# Mutating a nanobody against a Sulfurisphaera ribbon-helix-helix protein

The starting design is a 125-residue nanobody that sits with its CDR3 loop against a putative DNA-binding ribbon-helix-helix protein from Sulfurisphaera. All structures and binding outcomes here are computer predictions, not measurements.

Target sequence, possibly a single domain: MKISIPKEWYEILLKISKDRKVKFNDLVIQIYNSSECLNLQYVEPTKYKNINVECECKDLIKHLKYYLFCLHE

Starting design: QVQLVESGGGLVQTGGSLRLSCAASGRTSSIYAMGWFRQAPGKEREFVSSILLSGGSTFYANSVKGRFTISRDNAKNTVYLQMNSLKAEDTAVYYCAASNLDTEFGYIRELYDYWGQGTQVTVSS

This is the structural model for those sequences.
């Protein structure tokens, strides 16, 4: 599936993927199935990046937001 | 494989100035950004300033703009934080950080790979 996410979210996720030695797509699937979150400071984004994810993930962007910022909607 | 050592912390009166230094050693060729964070007791570590080593672009938290200046030594892997017009609210342990990413999002602590031990800055009235 194609999704548009803030560029800084992508950079954070890419770094986590590299640090854990997990492929980016596998990390996204792990986040979708996880209840943990990082509690990073949320800032309204202005730049976006289109990414392709091999996942049939309903509300994936909401899960990524929760994981990064511990924010529910 | 990168070590960061902060220095220059201490006790200073309000309105005073202090200059922090951060010396990087080890595999420094992979470092593209350096920054300063600070942590007051009972608070989370917060962004202060960062610099891109390739282009020299600088970034500041709103609370320090106009008072703090980040700079680098071109001949050394050393970054400085010049702190002027110090306030009691600036009292914290100041940490140097370095990233393998050439990132404009230097306020995000998760993007930093290496951290120093911290240096105490205390601003008294």
């Amino acid at each position: 599936m194609k999704i548009s996410i803030p560029k800084e979210w992508y950079e954070i996720l890419l770094k986590i993927s590299k640090d854990r030695k997990v492929k980016f797509n596998d990390l996204v699937i792990q986040i979708y199935n996880s209840s943990e979150c990082l509690n990073l400071q949320y800032v309204e984004p202005t730049k976006y990046k289109n990414i392709n994810v091999e996942c049939e993930c309903k509300d994936l962007i909401k899960h990524l937001k929760y994981y990064l910022f511990c924010l529910h909607e | 494989q990168v070590q960061l050592v902060e220095s220059g912390g201490g006790l200073v009166q309000t309105g005073g100035s202090l200059r922090l230094s951060c010396a990087a050693s080890g595999r420094t060729s992979s470092i593209y950004a350096m920054g300063w964070f600070r942590q007051a007791p009972g608070k989370e570590r917060e962004f202060v300033s960062s610099i891109l080593l390739s282009g020299g672009s600088t970034f500041y938290a709103n609370s320090v703009k106009g008072r703090f200046t980040i700079s680098r030594d071109n001949a050394k892997n050393t970054v400085y934080l010049q702190m002027n017009s110090l306030k009691a609210e600036d009292t914290a342990v100041y940490y140097c950080a370095a990233s393998n990413l050439d990132t404009e999002f230097g306020y995000i602590r998760e993007l930093y790979d290496y951290w120093g031990q911290g240096t105490q800055v205390t601003v008294s009235s």

Numbering is sequential along each chain. On the target's helical surface, binder Phe105 lies against Lys7, Glu8 and Glu11, Ile108 against Glu8 and Ile12, and Leu111 against Glu11, Ile12 and Lys15. Binder Thr103 hydrogen-bonds to Glu11, while Leu101 touches Lys15 and Asp113 forms a salt bridge with it. Binder Glu104, Tyr107 and Glu110 reach the target's loop residues Lys47, Val43 and Leu40, respectively.

Each trial mutates the running best, within CDR3 unless noted. Mutated residues are the binder's, and the residues they contact are the target's.

## Trial 1: glutamate 104 to serine

Glu104 forms a salt bridge with Lys47. What does a small, neutral side chain do here?

Prediction: The mutation is predicted to be harmful, and the binder has no reliable placement. Serine probably lacks the reach and charge to hold the lysine.

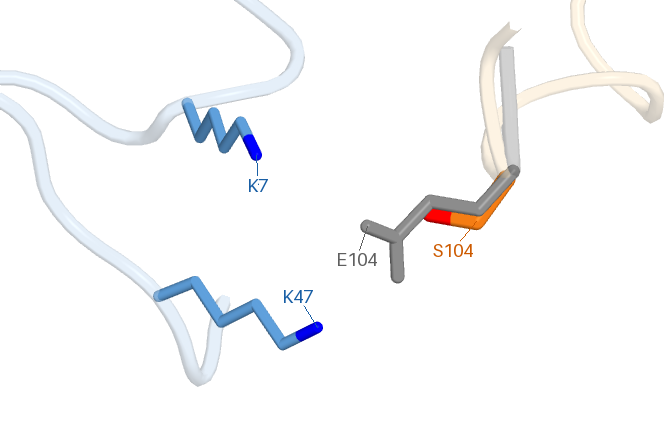
Glutamate 104 to serine, overlaid on the earlier pose near Lys7 and Lys47, with the old side chain gray, the new one orange and target residues blue. These views use one predicted model apiece and draw its polar contacts as dashes; a bond that most other predictions lack is treated as absent in the text.

## Trial 2: phenylalanine 105 to tryptophan, tyrosine 107 to leucine

Phe105 rests against Lys7, Glu8 and Glu11, and Tyr107 against Val43. How does enlarging one ring and removing the other play out?

Prediction: The pair is predicted to destabilize the complex, leaving its geometry uncertain. Either shape change could be responsible.

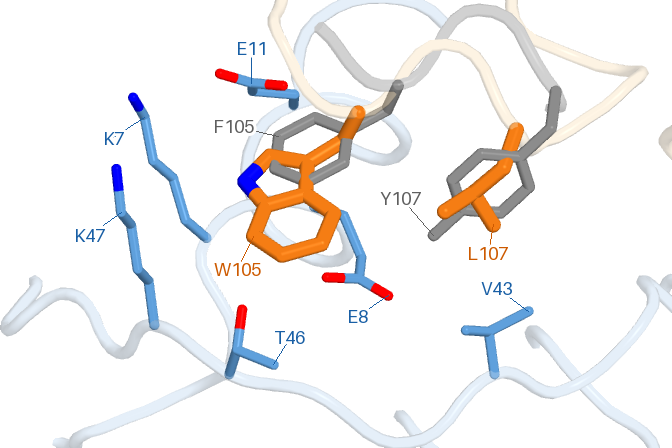
Phenylalanine 105 to tryptophan and tyrosine 107 to leucine, with Lys7, Glu8, Glu11 and Val43.

## Trial 3: tyrosine 107 to valine, leucine 111 to tryptophan

Tyr107 touches Val43, while Leu111 sits against Glu11, Ile12 and Lys15. What follows from shifting bulk between them?

Prediction: The predicted effect is negative, with no dependable pose. Tryptophan may crowd the helix, or valine may fall short of the loop.

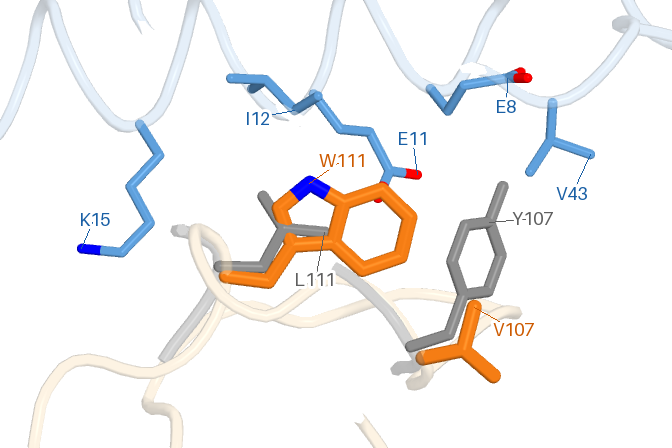
Tyrosine 107 to valine and leucine 111 to tryptophan, overlaid on the earlier pose near Glu11, Ile12, Lys15 and Val43.

## Trial 4: glutamate 104 to isoleucine

Glu104 pairs with Lys47. How does a hydrophobic replacement compare?

Prediction: Isoleucine is predicted to be harmful, and the docking becomes uncertain. Like serine, it offers the lysine no opposite charge.

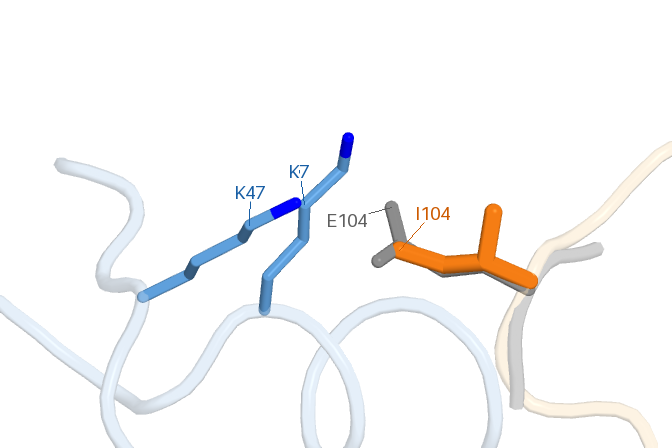
Glutamate 104 to isoleucine, overlaid on the earlier pose near Lys7 and Lys47.

## Trial 5: arginine 109 to asparagine, leucine 111 to isoleucine

Arg109 has no steady partner, and Leu111 meets Glu11, Ile12 and Lys15. What comes of removing a charge and moving a branch?

Prediction: Together they are predicted to destabilize the complex, and no clear pose emerges. Isoleucine's branching may fit the helix less well, though asparagine could contribute.

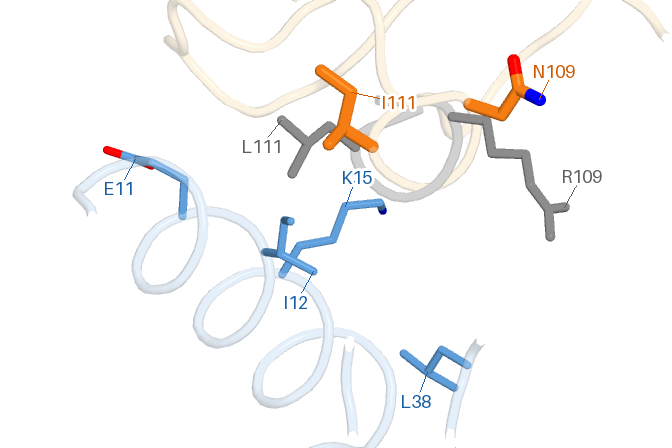
Arginine 109 to asparagine and leucine 111 to isoleucine, with Glu11, Ile12, Lys15 and Leu38.

## Trial 6: threonine 103 to serine, phenylalanine 105 to leucine

Thr103 hydrogen-bonds to Glu11, which Phe105 also touches, along with Lys7 and Glu8. What happens when both shrink?

Prediction: The predicted effect is negative, and the binder's position is unresolved. Serine keeps a hydroxyl, so the lost ring is the likelier cause, though this trial cannot separate them.

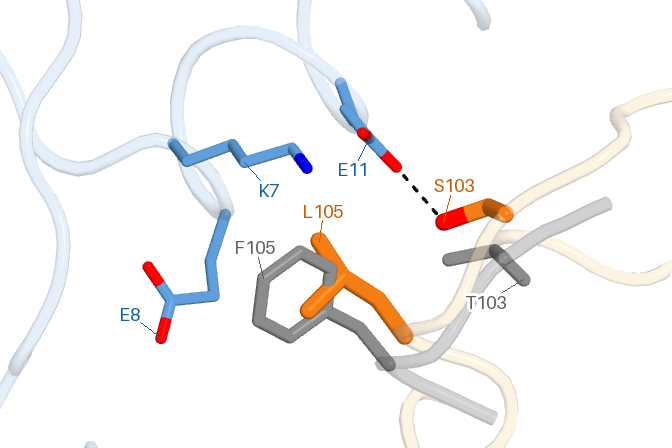
Threonine 103 to serine and phenylalanine 105 to leucine, with Lys7, Glu8 and Glu11.

## Trial 7: glycine 106 to threonine

Gly106 makes no lasting contact with the target. Does adding a side chain matter?

Prediction: Threonine is predicted to be helpful and joins the running best. It has no steady partner either, so direct contacts do not explain the gain. It may restrict the loop's flexibility.

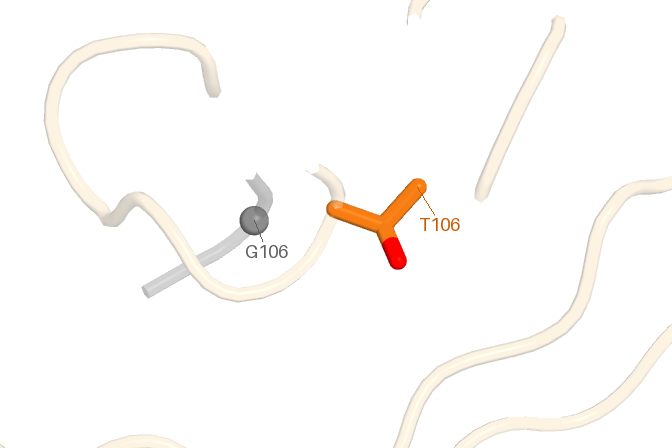
Glycine 106 to threonine, with no target residue close enough to draw.

## Trial 8: phenylalanine 105 to leucine

Phe105 now touches Lys47 as well as Lys7, Glu8 and Glu11. What does leucine do by itself?

Prediction: It is predicted to be very harmful, with no trustworthy pose. A flat ring probably covers the carbon stems of these charged residues better than leucine can.

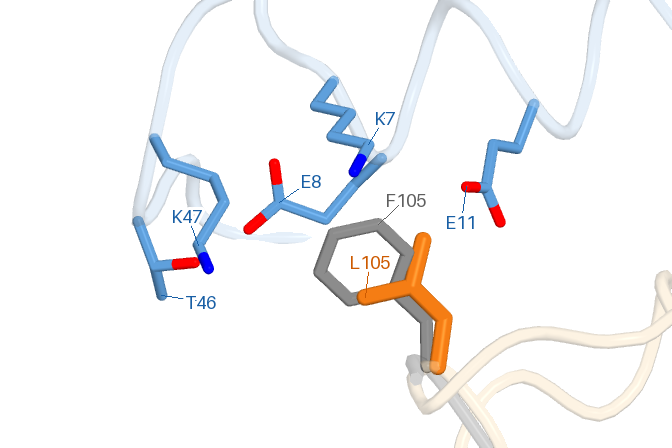
Phenylalanine 105 to leucine, overlaid on the earlier pose near Lys7, Glu8, Glu11 and Lys47.

## Trial 9: phenylalanine 105 to lysine, arginine 109 to histidine

Phe105 lies among Lys7, Glu8, Glu11 and Lys47, while Arg109 grazes Gln41. How does a positive charge fare in this mixed patch?

Prediction: The pair is predicted to destabilize the complex severely, leaving the pose undefined. Lysine could attract the glutamates, but it gives up the ring and faces other lysines. Histidine's share is unknown.

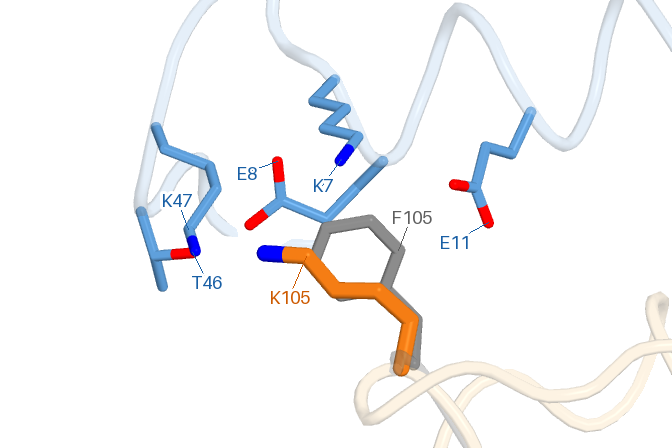
Phenylalanine 105 to lysine, overlaid on the earlier pose near Lys7, Glu8, Glu11 and Lys47.

## Trial 10: glutamate 110 to phenylalanine

Glu110 leans on Leu40. What changes when an aromatic ring replaces the acid?

Prediction: The mutation is predicted to stabilize the complex greatly and is carried forward. Phe110 contacts Ile12, Lys15 and Ile16 as well as Leu40, and binder Leu101 regains contact with Lys15. The ring likely covers a hydrophobic patch between helix and loop, where burying a charge is costly.

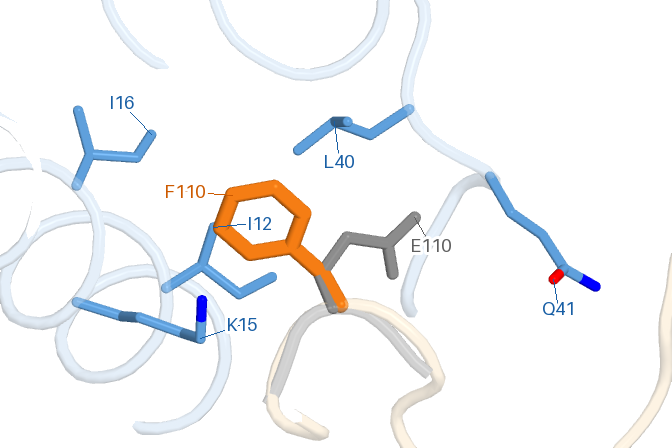
Glutamate 110 to phenylalanine, with Ile12, Lys15, Ile16 and Leu40.

## Trial 11: threonine 103 to tyrosine

Thr103 hydrogen-bonds to Glu11. How does a much larger hydroxyl-bearing residue compare?

Prediction: Tyrosine is predicted to be harmless but no real advance, so the running best stands. It lies against Glu11 and Lys15, and the backbones of binder Glu104 and Phe105 now hydrogen-bond to Glu11. Binder Leu101 shifts from Lys15 to Lys18. Gains and losses seem to cancel.

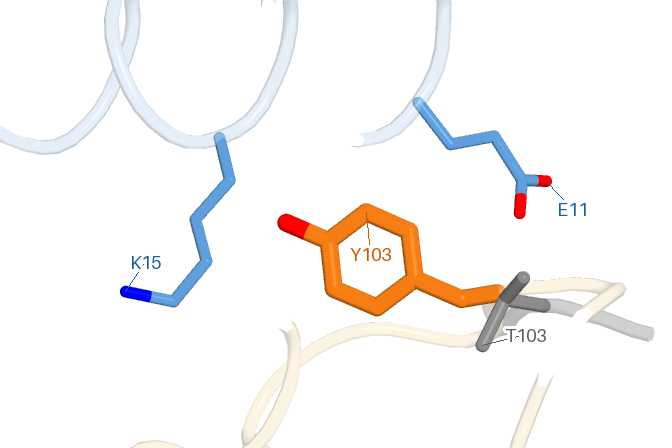
Threonine 103 to tyrosine, with Glu11 and Lys15.

## Trial 12: phenylalanine 105 to leucine, arginine 109 to serine

Phe105 spans Lys7, Glu8, Glu11 and Lys47, and Arg109 brushes Gln41. What do smaller residues do with Phe110 in place?

Prediction: The predicted effect is strongly negative. Leu105 keeps the helix contacts but misses Lys47, and Ser109 has no steady partner. Binder Thr103 loses its bond to Glu11, and binder Glu104 loses a salt bridge to Lys7 and its packing against Lys47. New hydrogen bonds, from binder Tyr107 to Glu8 and binder framework Glu44 to Gln41, apparently cannot compensate.

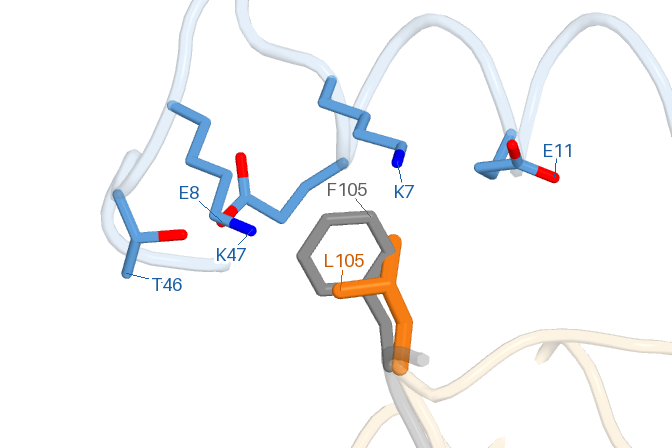
Phenylalanine 105 to leucine, with Lys7, Glu8, Glu11 and Lys47.

## Trial 13: serine 57 to glycine, phenylalanine 105 to leucine

Ser57, in CDR2, has no regular target contact, while Phe105 touches Lys7, Glu8, Glu11 and Lys47. What does this combination do?

Prediction: It is predicted to be very harmful. Gly57 stays unengaged, Leu105 misses Lys47, and binder Tyr107 again bonds to Glu8. Binder Thr103 and Glu104 suffer the same losses as in trial 12, suggesting that the phenylalanine ring also positions its neighbors.

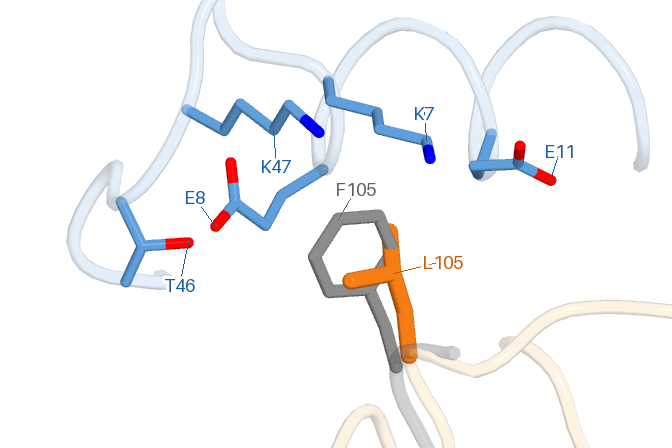
Phenylalanine 105 to leucine, beside Lys7, Glu8, Glu11, Thr46 and Lys47.

## Trial 14: threonine 103 to tyrosine, arginine 109 to alanine

Thr103 bonds to Glu11, and Arg109 only skims Gln41. What happens when one grows and the other shrinks?

Prediction: The pair is predicted to stabilize the complex, and both mutations enter the running best. Tyr103 rests on Glu11 and Lys15, while Ala109 makes no steady contact. The binder's backbone gains hydrogen bonds to Glu11 from Glu104 and Phe105, and to Lys15 from Phe110, though Leu101 leaves Lys15. Since tyrosine alone is neutral, trimming the arginine may help the loop settle, but alanine is never tried alone.

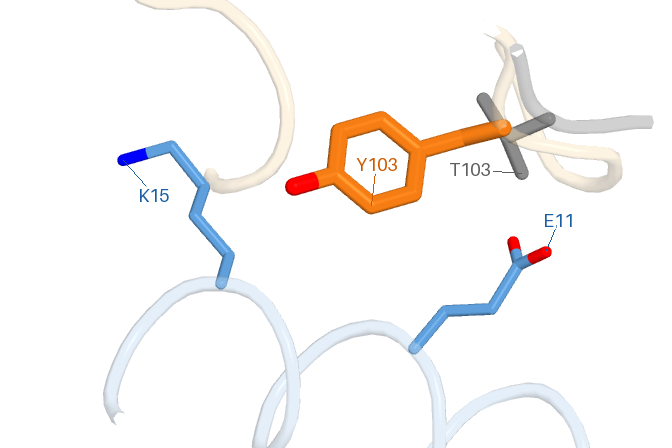
Threonine 103 to tyrosine, with Glu11 and Lys15.

## Trial 15: tyrosine 103 to isoleucine, tyrosine 107 to valine

Tyr103 covers Glu11 and Lys15, and Tyr107 lightly touches the target's Glu8, Val43 and Glu44. How do branched side chains compare?

Prediction: The predicted effect is sharply negative. Ile103 just reaches Glu11, and Val107 has no steady partner. Binder Leu101 returns to Lys15, but Glu104 stops packing against Lys47 and Phe110 loses its backbone bond to Lys15. Either replacement may unsettle the loop.

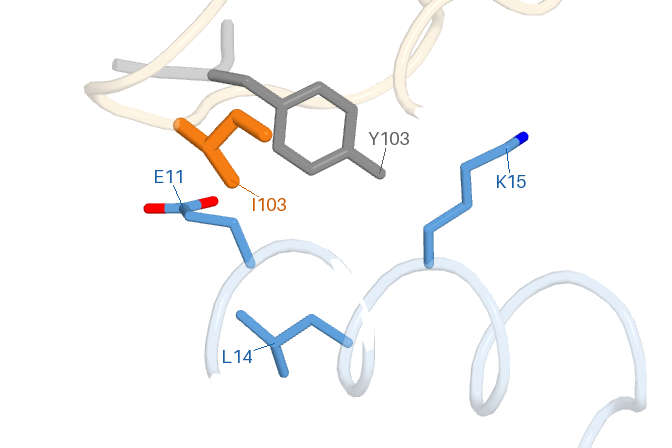
Tyrosine 103 to isoleucine, with Glu11, Leu14 and Lys15.

## Trial 16: tyrosine 107 to arginine, isoleucine 108 to alanine

Tyr107 grazes the target's Glu8, Val43 and Glu44, while Ile108 nestles against Glu8, Ile12 and Val43. What results from adding charge and removing bulk?

Prediction: These mutations are predicted to destabilize the complex badly, and no convincing pose remains. Alanine may leave a hydrophobic gap, but arginine could also be responsible.

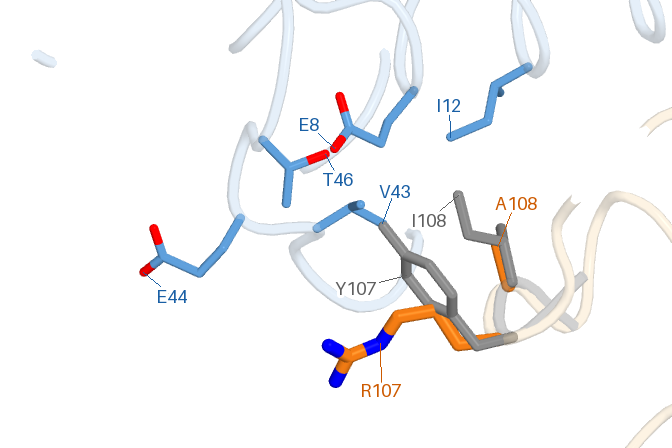
Tyrosine 107 to arginine and isoleucine 108 to alanine, overlaid on the earlier pose near Glu8, Ile12, Val43 and Glu44.

## Trial 17: glutamate 104 to tyrosine

Glu104 now forms salt bridges with Lys7 and Lys47, and its backbone bonds to Glu11, whose like charge lies close. What does a neutral ring do here?

Prediction: Tyrosine is predicted to be highly harmful, leaving the placement in doubt. The lost salt bridges probably outweigh any relief from repulsion.

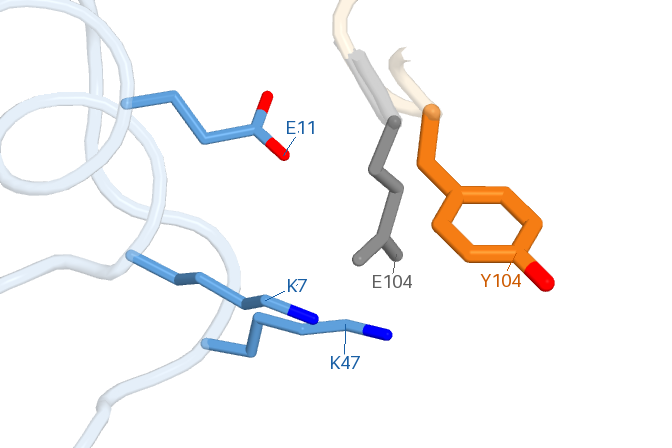
Glutamate 104 to tyrosine, overlaid on the earlier pose near Lys7, Glu11 and Lys47.

## Trial 18: phenylalanine 105 to leucine, phenylalanine 110 to leucine

Phe105 meets Lys7, Glu8, Glu11 and Lys47, and Phe110 meets Ile12, Lys15, Ile16 and Leu40. How do aliphatic side chains serve at both sites?

Prediction: The predicted effect is strongly negative, with no settled pose. Leu105 is damaging on its own in trial 8, so this says little about Leu110.

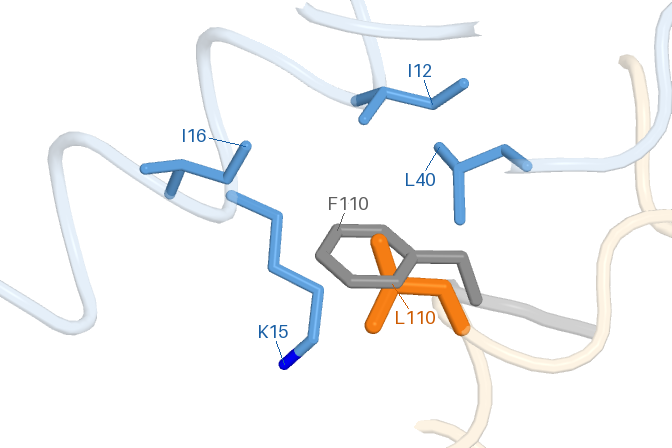
Phenylalanine 110 to leucine, with Ile12, Lys15, Ile16 and Leu40.

## Trial 19: glutamate 104 to arginine

Glu104 pairs with Lys7 and Lys47, close to Glu11. What does reversing its charge do?

Prediction: Arginine is predicted to destabilize the complex severely, and the arrangement is unreliable. It could attract Glu11, but probably repels the lysines that glutamate holds.

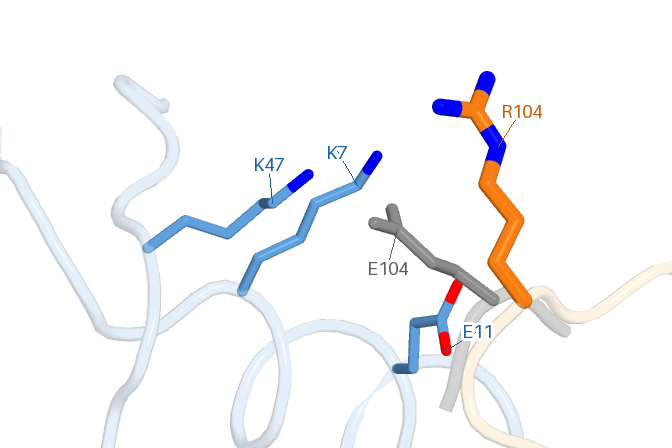
Glutamate 104 to arginine, overlaid on the earlier pose near Lys7, Glu11 and Lys47.

## The final design

The overall best comes from trial 14 and carries threonine 103 to tyrosine, glycine 106 to threonine, arginine 109 to alanine and glutamate 110 to phenylalanine. Its interface is modelled with confidence, and it is predicted to bind far better than the start.

Final sequence: QVQLVESGGGLVQTGGSLRLSCAASGRTSSIYAMGWFRQAPGKEREFVSSILLSGGSTFYANSVKGRFTISRDNAKNTVYLQMNSLKAEDTAVYYCAASNLDYEFTYIAFLYDYWGQGTQVTVSS

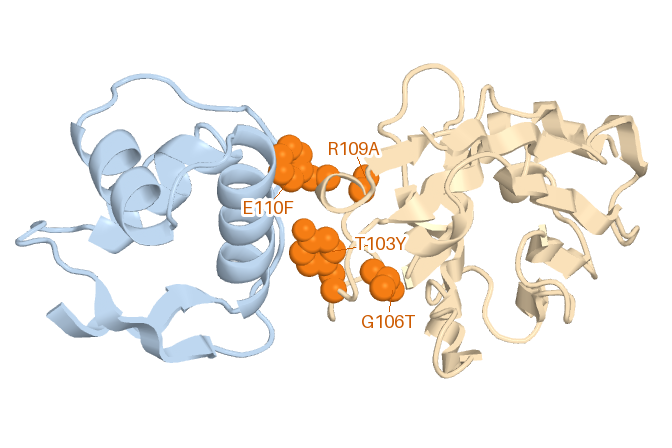
The whole final complex, with the target pale blue, the binder pale orange and the side chains that differ from the start as orange spheres.

## What this target wants from a binder

The predictions favor a CDR3 that combines hydrophobic packing with well-placed acids. Phenylalanine at binder position 110, the largest gain, covers the target's Ile12, Ile16 and Leu40. Phenylalanine at 105 spans the target's Lys7, Glu8, Glu11 and Lys47, and glutamate at 104 pairs with those lysines.

Binder Ile108 and Leu111 add hydrophobic contact around the target's Ile12, and Tyr107 borders the site. They seem worth keeping, although they are only mutated in pairs. Binder Asp113 keeps its salt bridge to the target's Lys15 but is untested. Threonine is favored over glycine at 106, and tyrosine at 103 together with alanine at 109.

The predictions argue against neutral or positive residues at 104, against replacing the phenylalanine at 105, especially with leucine, and against glutamate on the hydrophobic patch facing 110.